Mutating a nanobody against ribosomal silencing factor RsfS

The target was ribosomal silencing factor RsfS from a Planctomycetota bacterium.

Target sequence: MTHGKSGAQAASTPQESTPSYSPARLAHAVGDLILDKKGENLVVIDVEKVTSLADLIVVATGTSRRHVLAMATEIHAMAKQKGLPLLGEEGLDQGWWILIDLGDVVVHIMQAEAREYYDLEAIWGDGEVVRRMGPDDVVA

Starting nanobody, numbered sequentially along the chain: QVQLQESGGGLVQAGGSLRLSCAASGSIFGNSYTGWYRQAPGKQREFVAISFEQSDLEAGSVKGRFTISRDNAKNTVYLQMNSLEPEDTAVYYCNVFQNDQFYWGQGTQVTVSA

Predicted starting complex, target first:
Amino acid sequence: MTHGKSGAQAASTPQESTPSYSPARLAHAVGDLILDKKGENLVVIDVEKVTSLADLIVVATGTSRRHVLAMATEIHAMAKQKGLPLLGEEGLDQGWWILIDLGDVVVHIMQAEAREYYDLEAIWGDGEVVRRMGPDDVVA
Amino acid sequence: QVQLQESGGGLVQAGGSLRLSCAASGSIFGNSYTGWYRQAPGKQREFVAISFEQSDLEAGSVKGRFTISRDNAKNTVYLQMNSLEPEDTAVYYCNVFQNDQFYWGQGTQVTVSA
């Protein structure tokens, strides 16, 4: 008795990157990249009803100047490689708080001190938090 | 070493305007972060506004009413405050972050009467 090809195929495949970027998909792709690079306290805020400057804000914390710059570099590379808009970037010289303008999505990568002093969730408090990864911070 | 001194505070009626100035004793670099905080009696210090190289952000409570600006030739940071409300009453502080150094001013009192 010969056996046929049977059995469940339980292969997980890597997530395929697609060129179709809605603002939400872009924001989550940025968030995934940040978490892959060990970024902390990721928050994604839908601000479409709050401002015309962006649809979503992505906020993350880095543990050092080097860590913040590394995440910014990876996001920059992803935008270039995938043909995403890169309308501007600020703060690279200091590496304390970096702003990356991807058009529909604006990314803030901050060292912990900057994150504590500039409470971006309060700035965008009228927005809707649609993603949060990491423990809630206690305000010191 | 940078030392910051705020001025332009005072008493104003609701609906009025004030312009705060923050004079620096040393150069404020173009790539610095400059900002304003405020603290009312018995409350925690809260963020008001920050200016990046080319971008400005304001807290939601002051959005559309307050505008941060700076004049690097005069080493001065400004906060234009319009449509003032009694809830804006506080001591206002400026700050600058540059070259891994965070500098604070001594504060100026703003009082908004009903």

All structures and effects described here were predicted by computer, and none was measured in an experiment.

The first mutant changed F to L at position 52 and F to Y at position 97, and scoring placed it below its parent, the starting nanobody. Binder F52, in CDR2, had rested against target E90, W97 and L99, while binder F97, in CDR3, lay against target W96. The mutant could not be placed reliably on the target, so neither mutation could be singled out. The parent was kept.

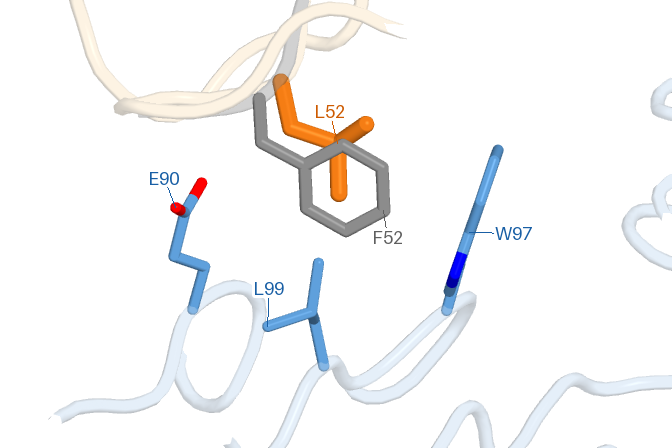
F to L at position 52 near target E90, W97 and L99, with the old side chain gray, the new one orange and target residues blue. Only one of the repeated predictions is pictured each time, with dashes for its possible hydrogen bonds; the text counts only contacts that most of the models share.

With Y to P at position 33 and S to T at position 55, predicted binding was greatly diminished. Binder Y33, in CDR1, had packed against target Q94, W96 and W97 and hydrogen bonded to the backbone of G91 and W97. Binder S55 had hydrogen bonded to target E90. Proline lacks tyrosine's reach and hydroxyl, which may have mattered, but no dependable pose emerged.

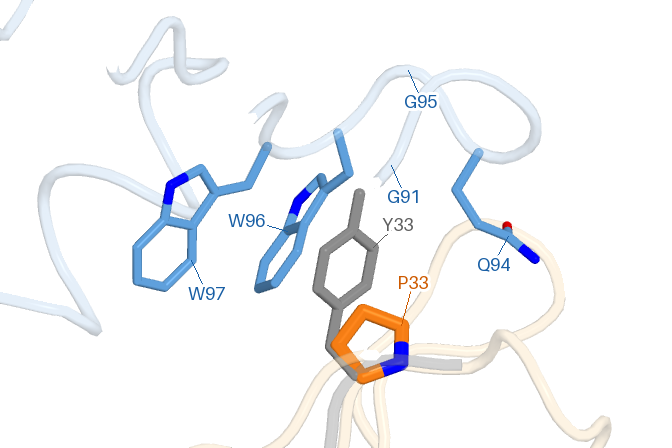
Y to P at position 33, overlaid on the parent's pose, near target G91, Q94, W96 and W97.

On the next prediction, Y to V at position 33 with F to V at position 97 would make binding much weaker. Both binder rings had touched target W96, and shrinking them together plausibly left too little surface against it. The mutant's placement was uncertain.

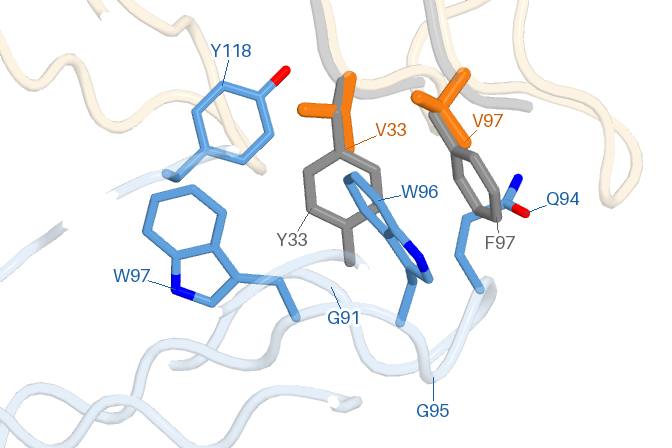
Y to V at position 33 and F to V at position 97, overlaid on the parent's pose, near target W96 and W97.

Scoring of Y to L at position 33, F to Y at position 52 and Q to Y at position 54 put the mutant far below the parent. Leucine could not supply the hydroxyl of binder Y33, and two new tyrosines had to fit where CDR2 met target E90. Without a trustworthy pose, the cause stayed open.

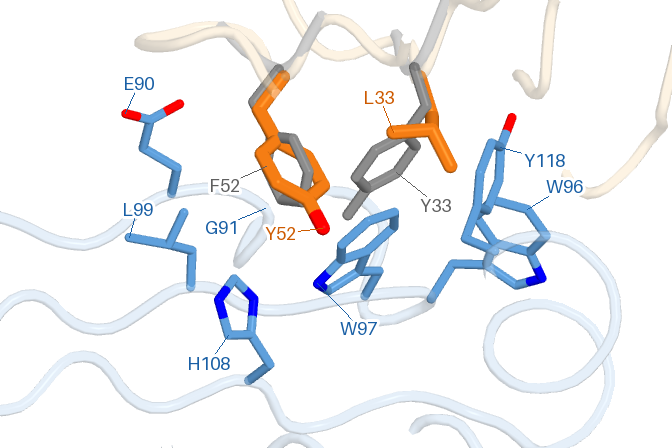
Y to L at position 33 and F to Y at position 52, overlaid on the parent's pose, near target E90, W96 and W97.

The next mutant carried F to L at position 52, Q to R at position 54 and L to F at position 57, and its predicted binding was enhanced. Binder L57 had touched only target W97, whereas F57 also reached L99, H108, I123 and W124. The larger ring apparently covered a mostly hydrophobic patch that leucine had left unused. Binder L52 retained target W97 and L99 but let go of E90, and R54 kept the backbone hydrogen bond to E90 while adding a positive charge nearby.

Elsewhere, binder E53 gained packing against target E90 and a hydrogen bond to the G91 backbone, while binder N95 lost its bond to target Y118. F57 seemed the likeliest contributor, though it was not tested alone. This mutant became the parent.

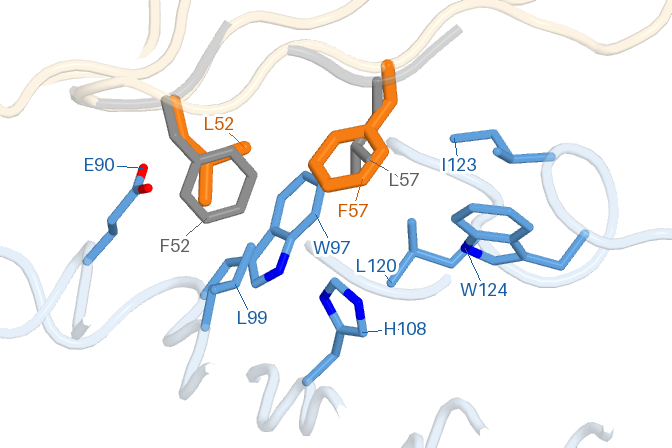
L to F at position 57 and F to L at position 52, near target W97, L99, H108, I123 and W124.

Y to W at position 33 with Q to Y at position 98 was predicted to make binding much weaker. Binder Y33 had sat against target Q94, W96 and W97, while binder Q98 only grazed Q94. Tryptophan may have been too bulky there, but no reliable pose was available to confirm it.

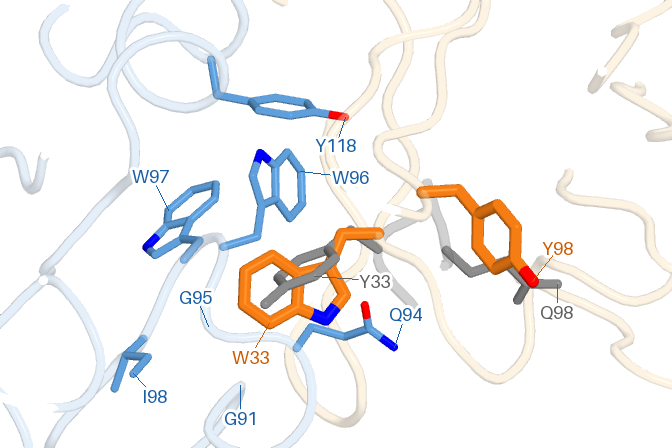
Y to W at position 33 and Q to Y at position 98, near target Q94, W96 and W97.

Scoring placed Y to P at position 33 with F to L at position 102 about level with the parent. Binder P33 kept only target W96, giving up Q94 and W97. Binder L102 held the phenylalanine's contacts with target W96 and Y117 and added E113. Binder Y37 and N95 gained hydrogen bonds to target Y118, although binder N31 slipped off D93. Y33 was thus replaceable in this setting, perhaps because gains elsewhere offset its loss. The parent stayed.

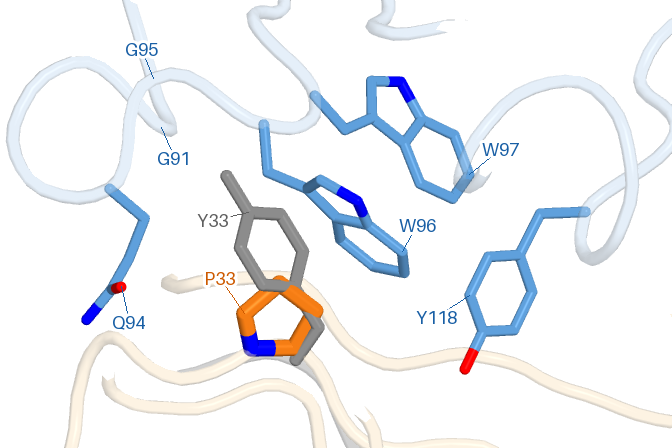
Y to P at position 33, near target Q94, W96 and W97.

In the mutant with Y to V at position 33 and F to W at position 97, predicted binding was roughly preserved. Binder V33 lost the backbone bond to target W97 but packed against W96, W97 and Y118. The binder's new tryptophan touched target Q94 as well as W96, while binder Y37 lost its bond to the Y117 backbone. Unlike the earlier double valine, this pair retained a large ring, which may have compensated. Neither mutation was carried forward.

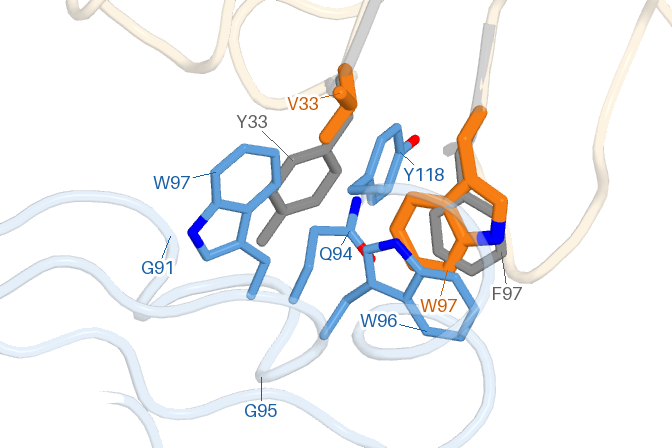
Y to V at position 33 and F to W at position 97, near target Q94, W96, W97 and Y118.

On the following prediction, N to T at position 31 with F to Y at position 97 would make binding stronger. In the parent, binder N31 had simply leaned on target D93. T31 kept that contact and hydrogen bonded to D93 and Q94, suggesting that a short hydroxyl side chain suited this polar loop. Binder Y97 lay against target W96 just as phenylalanine had. Both mutations entered the new parent, which now held the very pair, L52 and Y97, that had fared worse on the starting sequence. Their effect evidently depended on the surrounding residues.

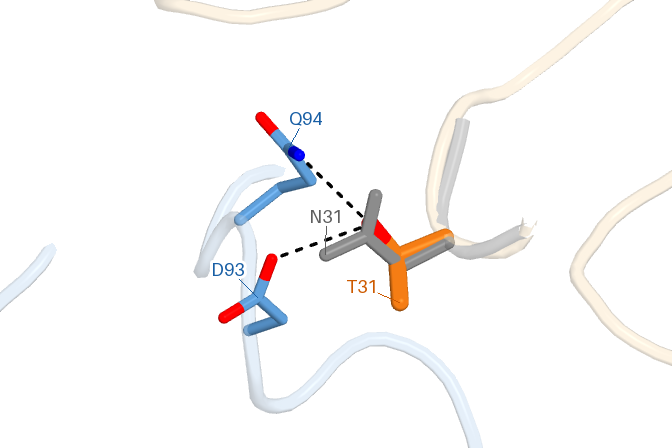
N to T at position 31, near target D93 and Q94.

Scoring of E to Y at position 58 with F to L at position 102 ranked the mutant above the parent. Local contacts explained little: binder position 58 still only brushed target I123, and position 102 still met Y117. Elsewhere, binder Y33 gained a bond to the target W96 backbone, Y37 packed against target Y118, and L52 against target E90. The salt bridge between binder D100 and target R65 disappeared. A small resettling of the interface may have been responsible, and this mutant became the parent.

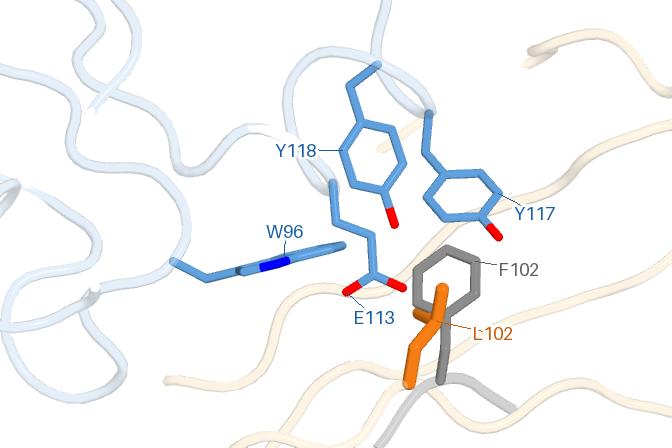
F to L at position 102, near target W96, E113, Y117 and Y118.

With E to L at position 53 and L to Q at position 102, predicted binding fell sharply. Binder E53 had packed against target E90 and hydrogen bonded to it and to the G91 backbone, while binder L102 lay against target Y117. The mutations removed a polar side chain from a hydrogen bonding site and put one against an aromatic ring. Either could have hurt, and no convincing pose was found.

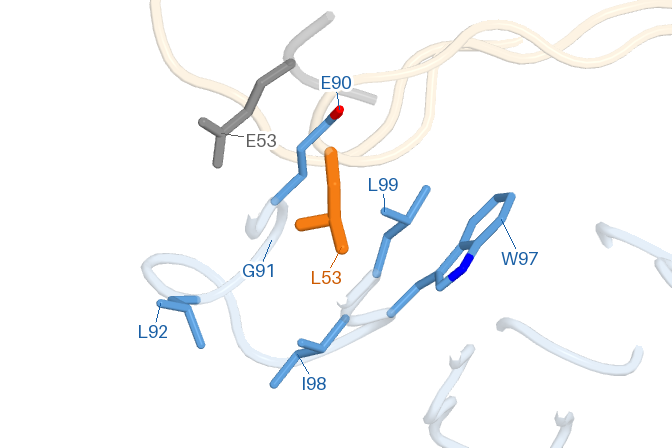
E to L at position 53, overlaid on the parent's pose, near target E90, G91 and L92.

Y to M at position 33, I to D at position 50 and L to E at position 52 were together expected to make binding much weaker. All three original binder residues had packed against target W97, with I50 also touching Y118 and L52 touching E90. The pose was unresolved, but burying two acids against aromatic rings and beside a glutamate was probably costly.

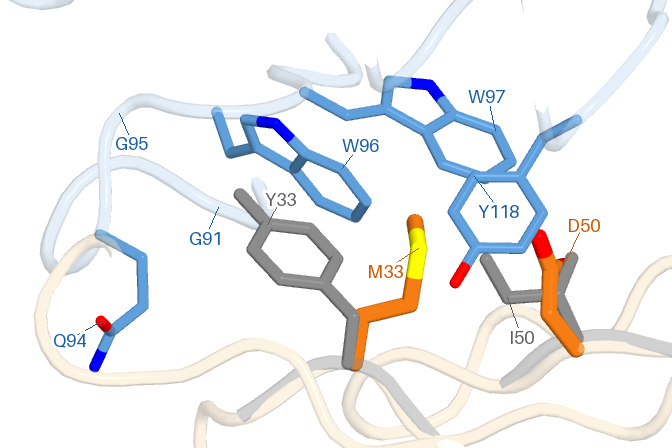
Y to M at position 33 and I to D at position 50, overlaid on the parent's pose, near target W96, W97 and Y118.

Scoring put Y to V at position 33, E to N at position 53 and L to D at position 102 far below the parent, with no reliable placement. Valine at 33 had been tolerated once, so suspicion also fell on its companions. Asparagine might have been too short to reach the target G91 backbone, and aspartate brought a charge to the contact with target Y117.

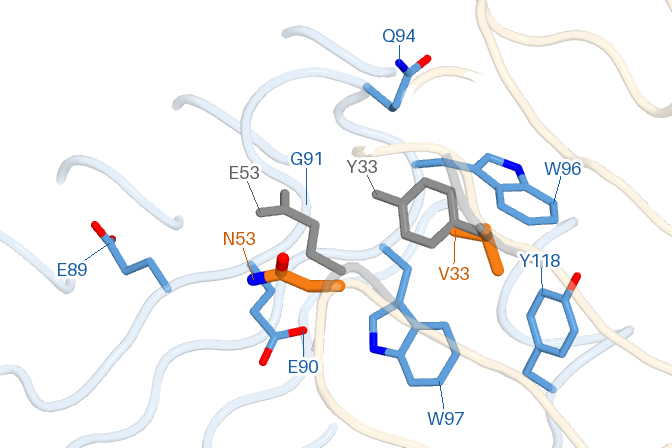
Y to V at position 33 and E to N at position 53, overlaid on the parent's pose, near target E90, G91, W96 and W97.

The mutant with S to T at position 55 and D to E at position 100 had essentially unchanged predicted binding. Binder T55 kept serine's hydrogen bonds to target E90 and added contact with L99. Binder E100, like the aspartate, hardly reached target R65 and Q94. Threonine's acceptance here suggested that proline had been the larger problem when the two were paired earlier. The parent was retained.

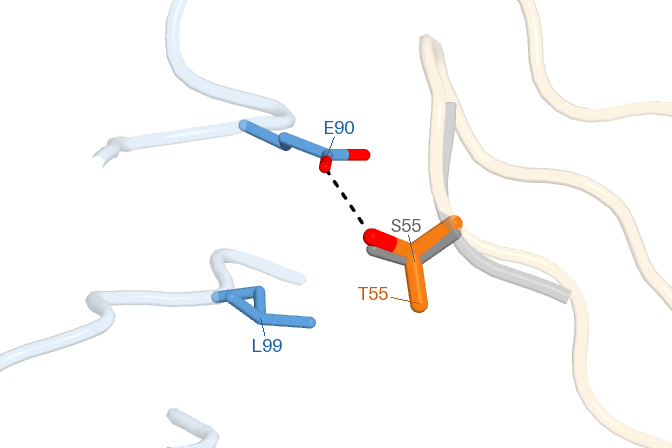
S to T at position 55, near target E90 and L99.

By prediction, E to H at position 53 with L to M at position 102 would make binding much weaker. Methionine is hydrophobic like the leucine that had met target Y117, so losing the fit of binder E53 against target E90 and G91 seemed the likelier cause. The mutant's pose was too uncertain to check this.

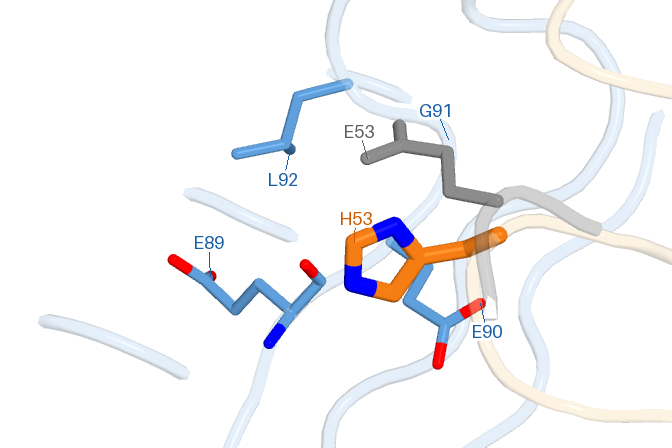
E to H at position 53, overlaid on the parent's pose, near target E89, E90 and G91.

Scoring of S to T at position 32 with Y to F at position 97 placed the mutant far below the parent. Binder S32 had skimmed target Q94, whereas T32 made no stable contact. Binder F97 still packed against target W96. However, binder T31 lost its packing against target D93 and its bond to Q94, and R54 lost packing against target E90. The added methyl at 32 may have shifted CDR1, though the missing hydroxyl at 97 could also have counted.

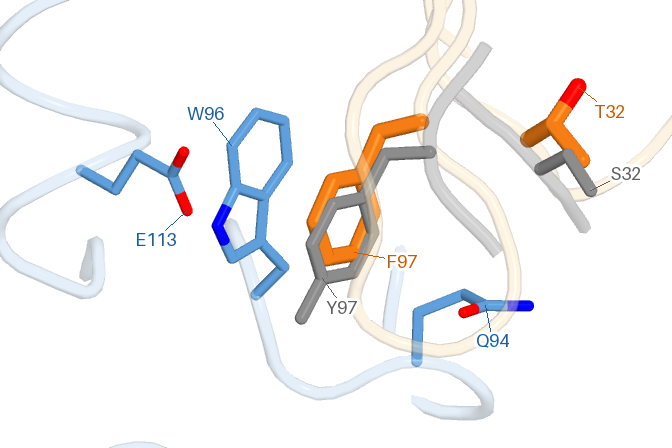
Y to F at position 97 and S to T at position 32, near target Q94, W96 and E113.

With S to D at position 55, Y to T at position 97 and L to W at position 102, predicted binding was greatly diminished and no credible pose remained. Aspartate replaced a hydroxyl bonded to target E90, inviting repulsion. Threonine removed the ring against target W96, and tryptophan added bulk beside target Y117. Their effects could not be separated.

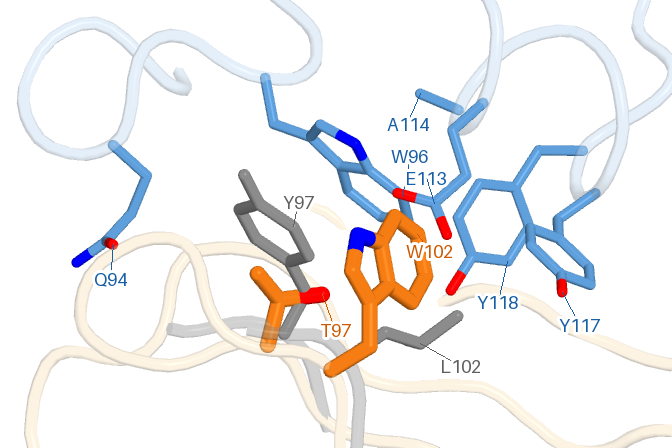
L to W at position 102 and Y to T at position 97, overlaid on the parent's pose, near target W96 and Y117.

On prediction, E to N at position 53 with S to D at position 55 would make binding much weaker. Both original binder residues had hydrogen bonded to target E90. The mutant could not be placed with confidence, but it plausibly lost the glutamate's bond to the target G91 backbone while setting an acid directly against E90.

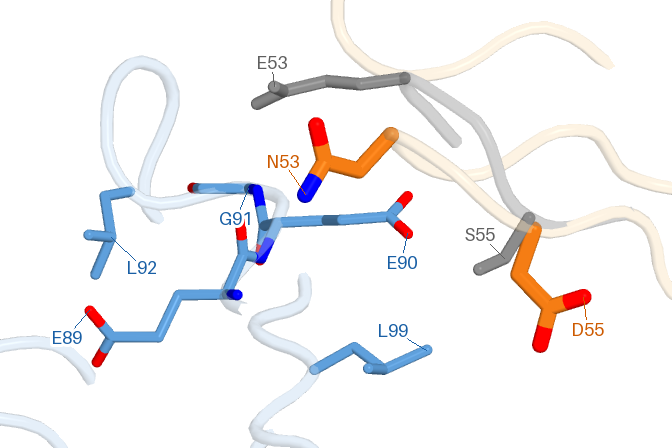
E to N at position 53 and S to D at position 55, overlaid on the parent's pose, near target E89, E90 and G91.

The best design was the mutant that introduced Y58 and L102, which also inherited T31, L52, R54, F57 and Y97. It ranked far above the starting nanobody, with a moderately confident predicted interface.

Final sequence: QVQLQESGGGLVQAGGSLRLSCAASGSIFGTSYTGWYRQAPGKQREFVAISLERSDFYAGSVKGRFTISRDNAKNTVYLQMNSLEPEDTAVYYCNVYQNDQLYWGQGTQVTVSA

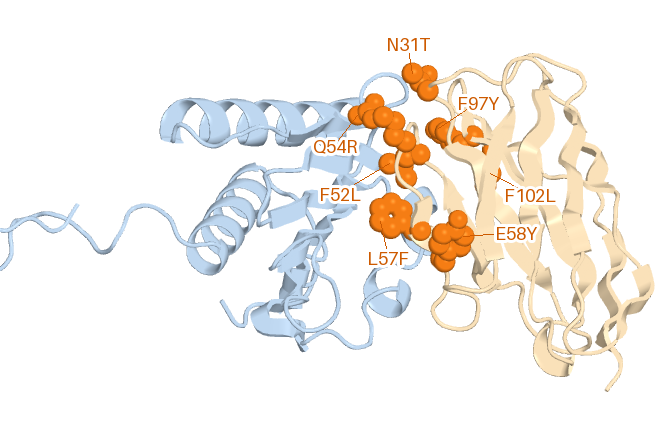
The final complex, with the target pale blue, the binder pale orange and side chains that differ from the start as orange spheres.

Overall, the predictions favored hydrophobic cover over the target's aromatic surface. Binder I50, L52 and F57 met target W97, with F57 extending to L99, H108, I123 and W124. An aromatic at binder position 97, tyrosine in the best design, suited target W96. Binder Y33 combined packing with backbone hydrogen bonds, and smaller residues there broke even only alongside certain other mutations. Binder Y37, F47, L102 and W104 covered target Y117 and Y118.

Along the target's polar stretch from E90 to Q94, the predictions favored hydrogen bonding partners: threonine at binder position 31, glutamate at 53, the backbone of 53 to 55, and a small hydroxyl side chain at 55. They disfavored mutants that replaced E53, put acids at 50, 52 or 55, made 102 polar, or removed the ring at 97. Because every mutation came with others, these preferences were inferences about combinations, and the same residue could fare differently in a different parent.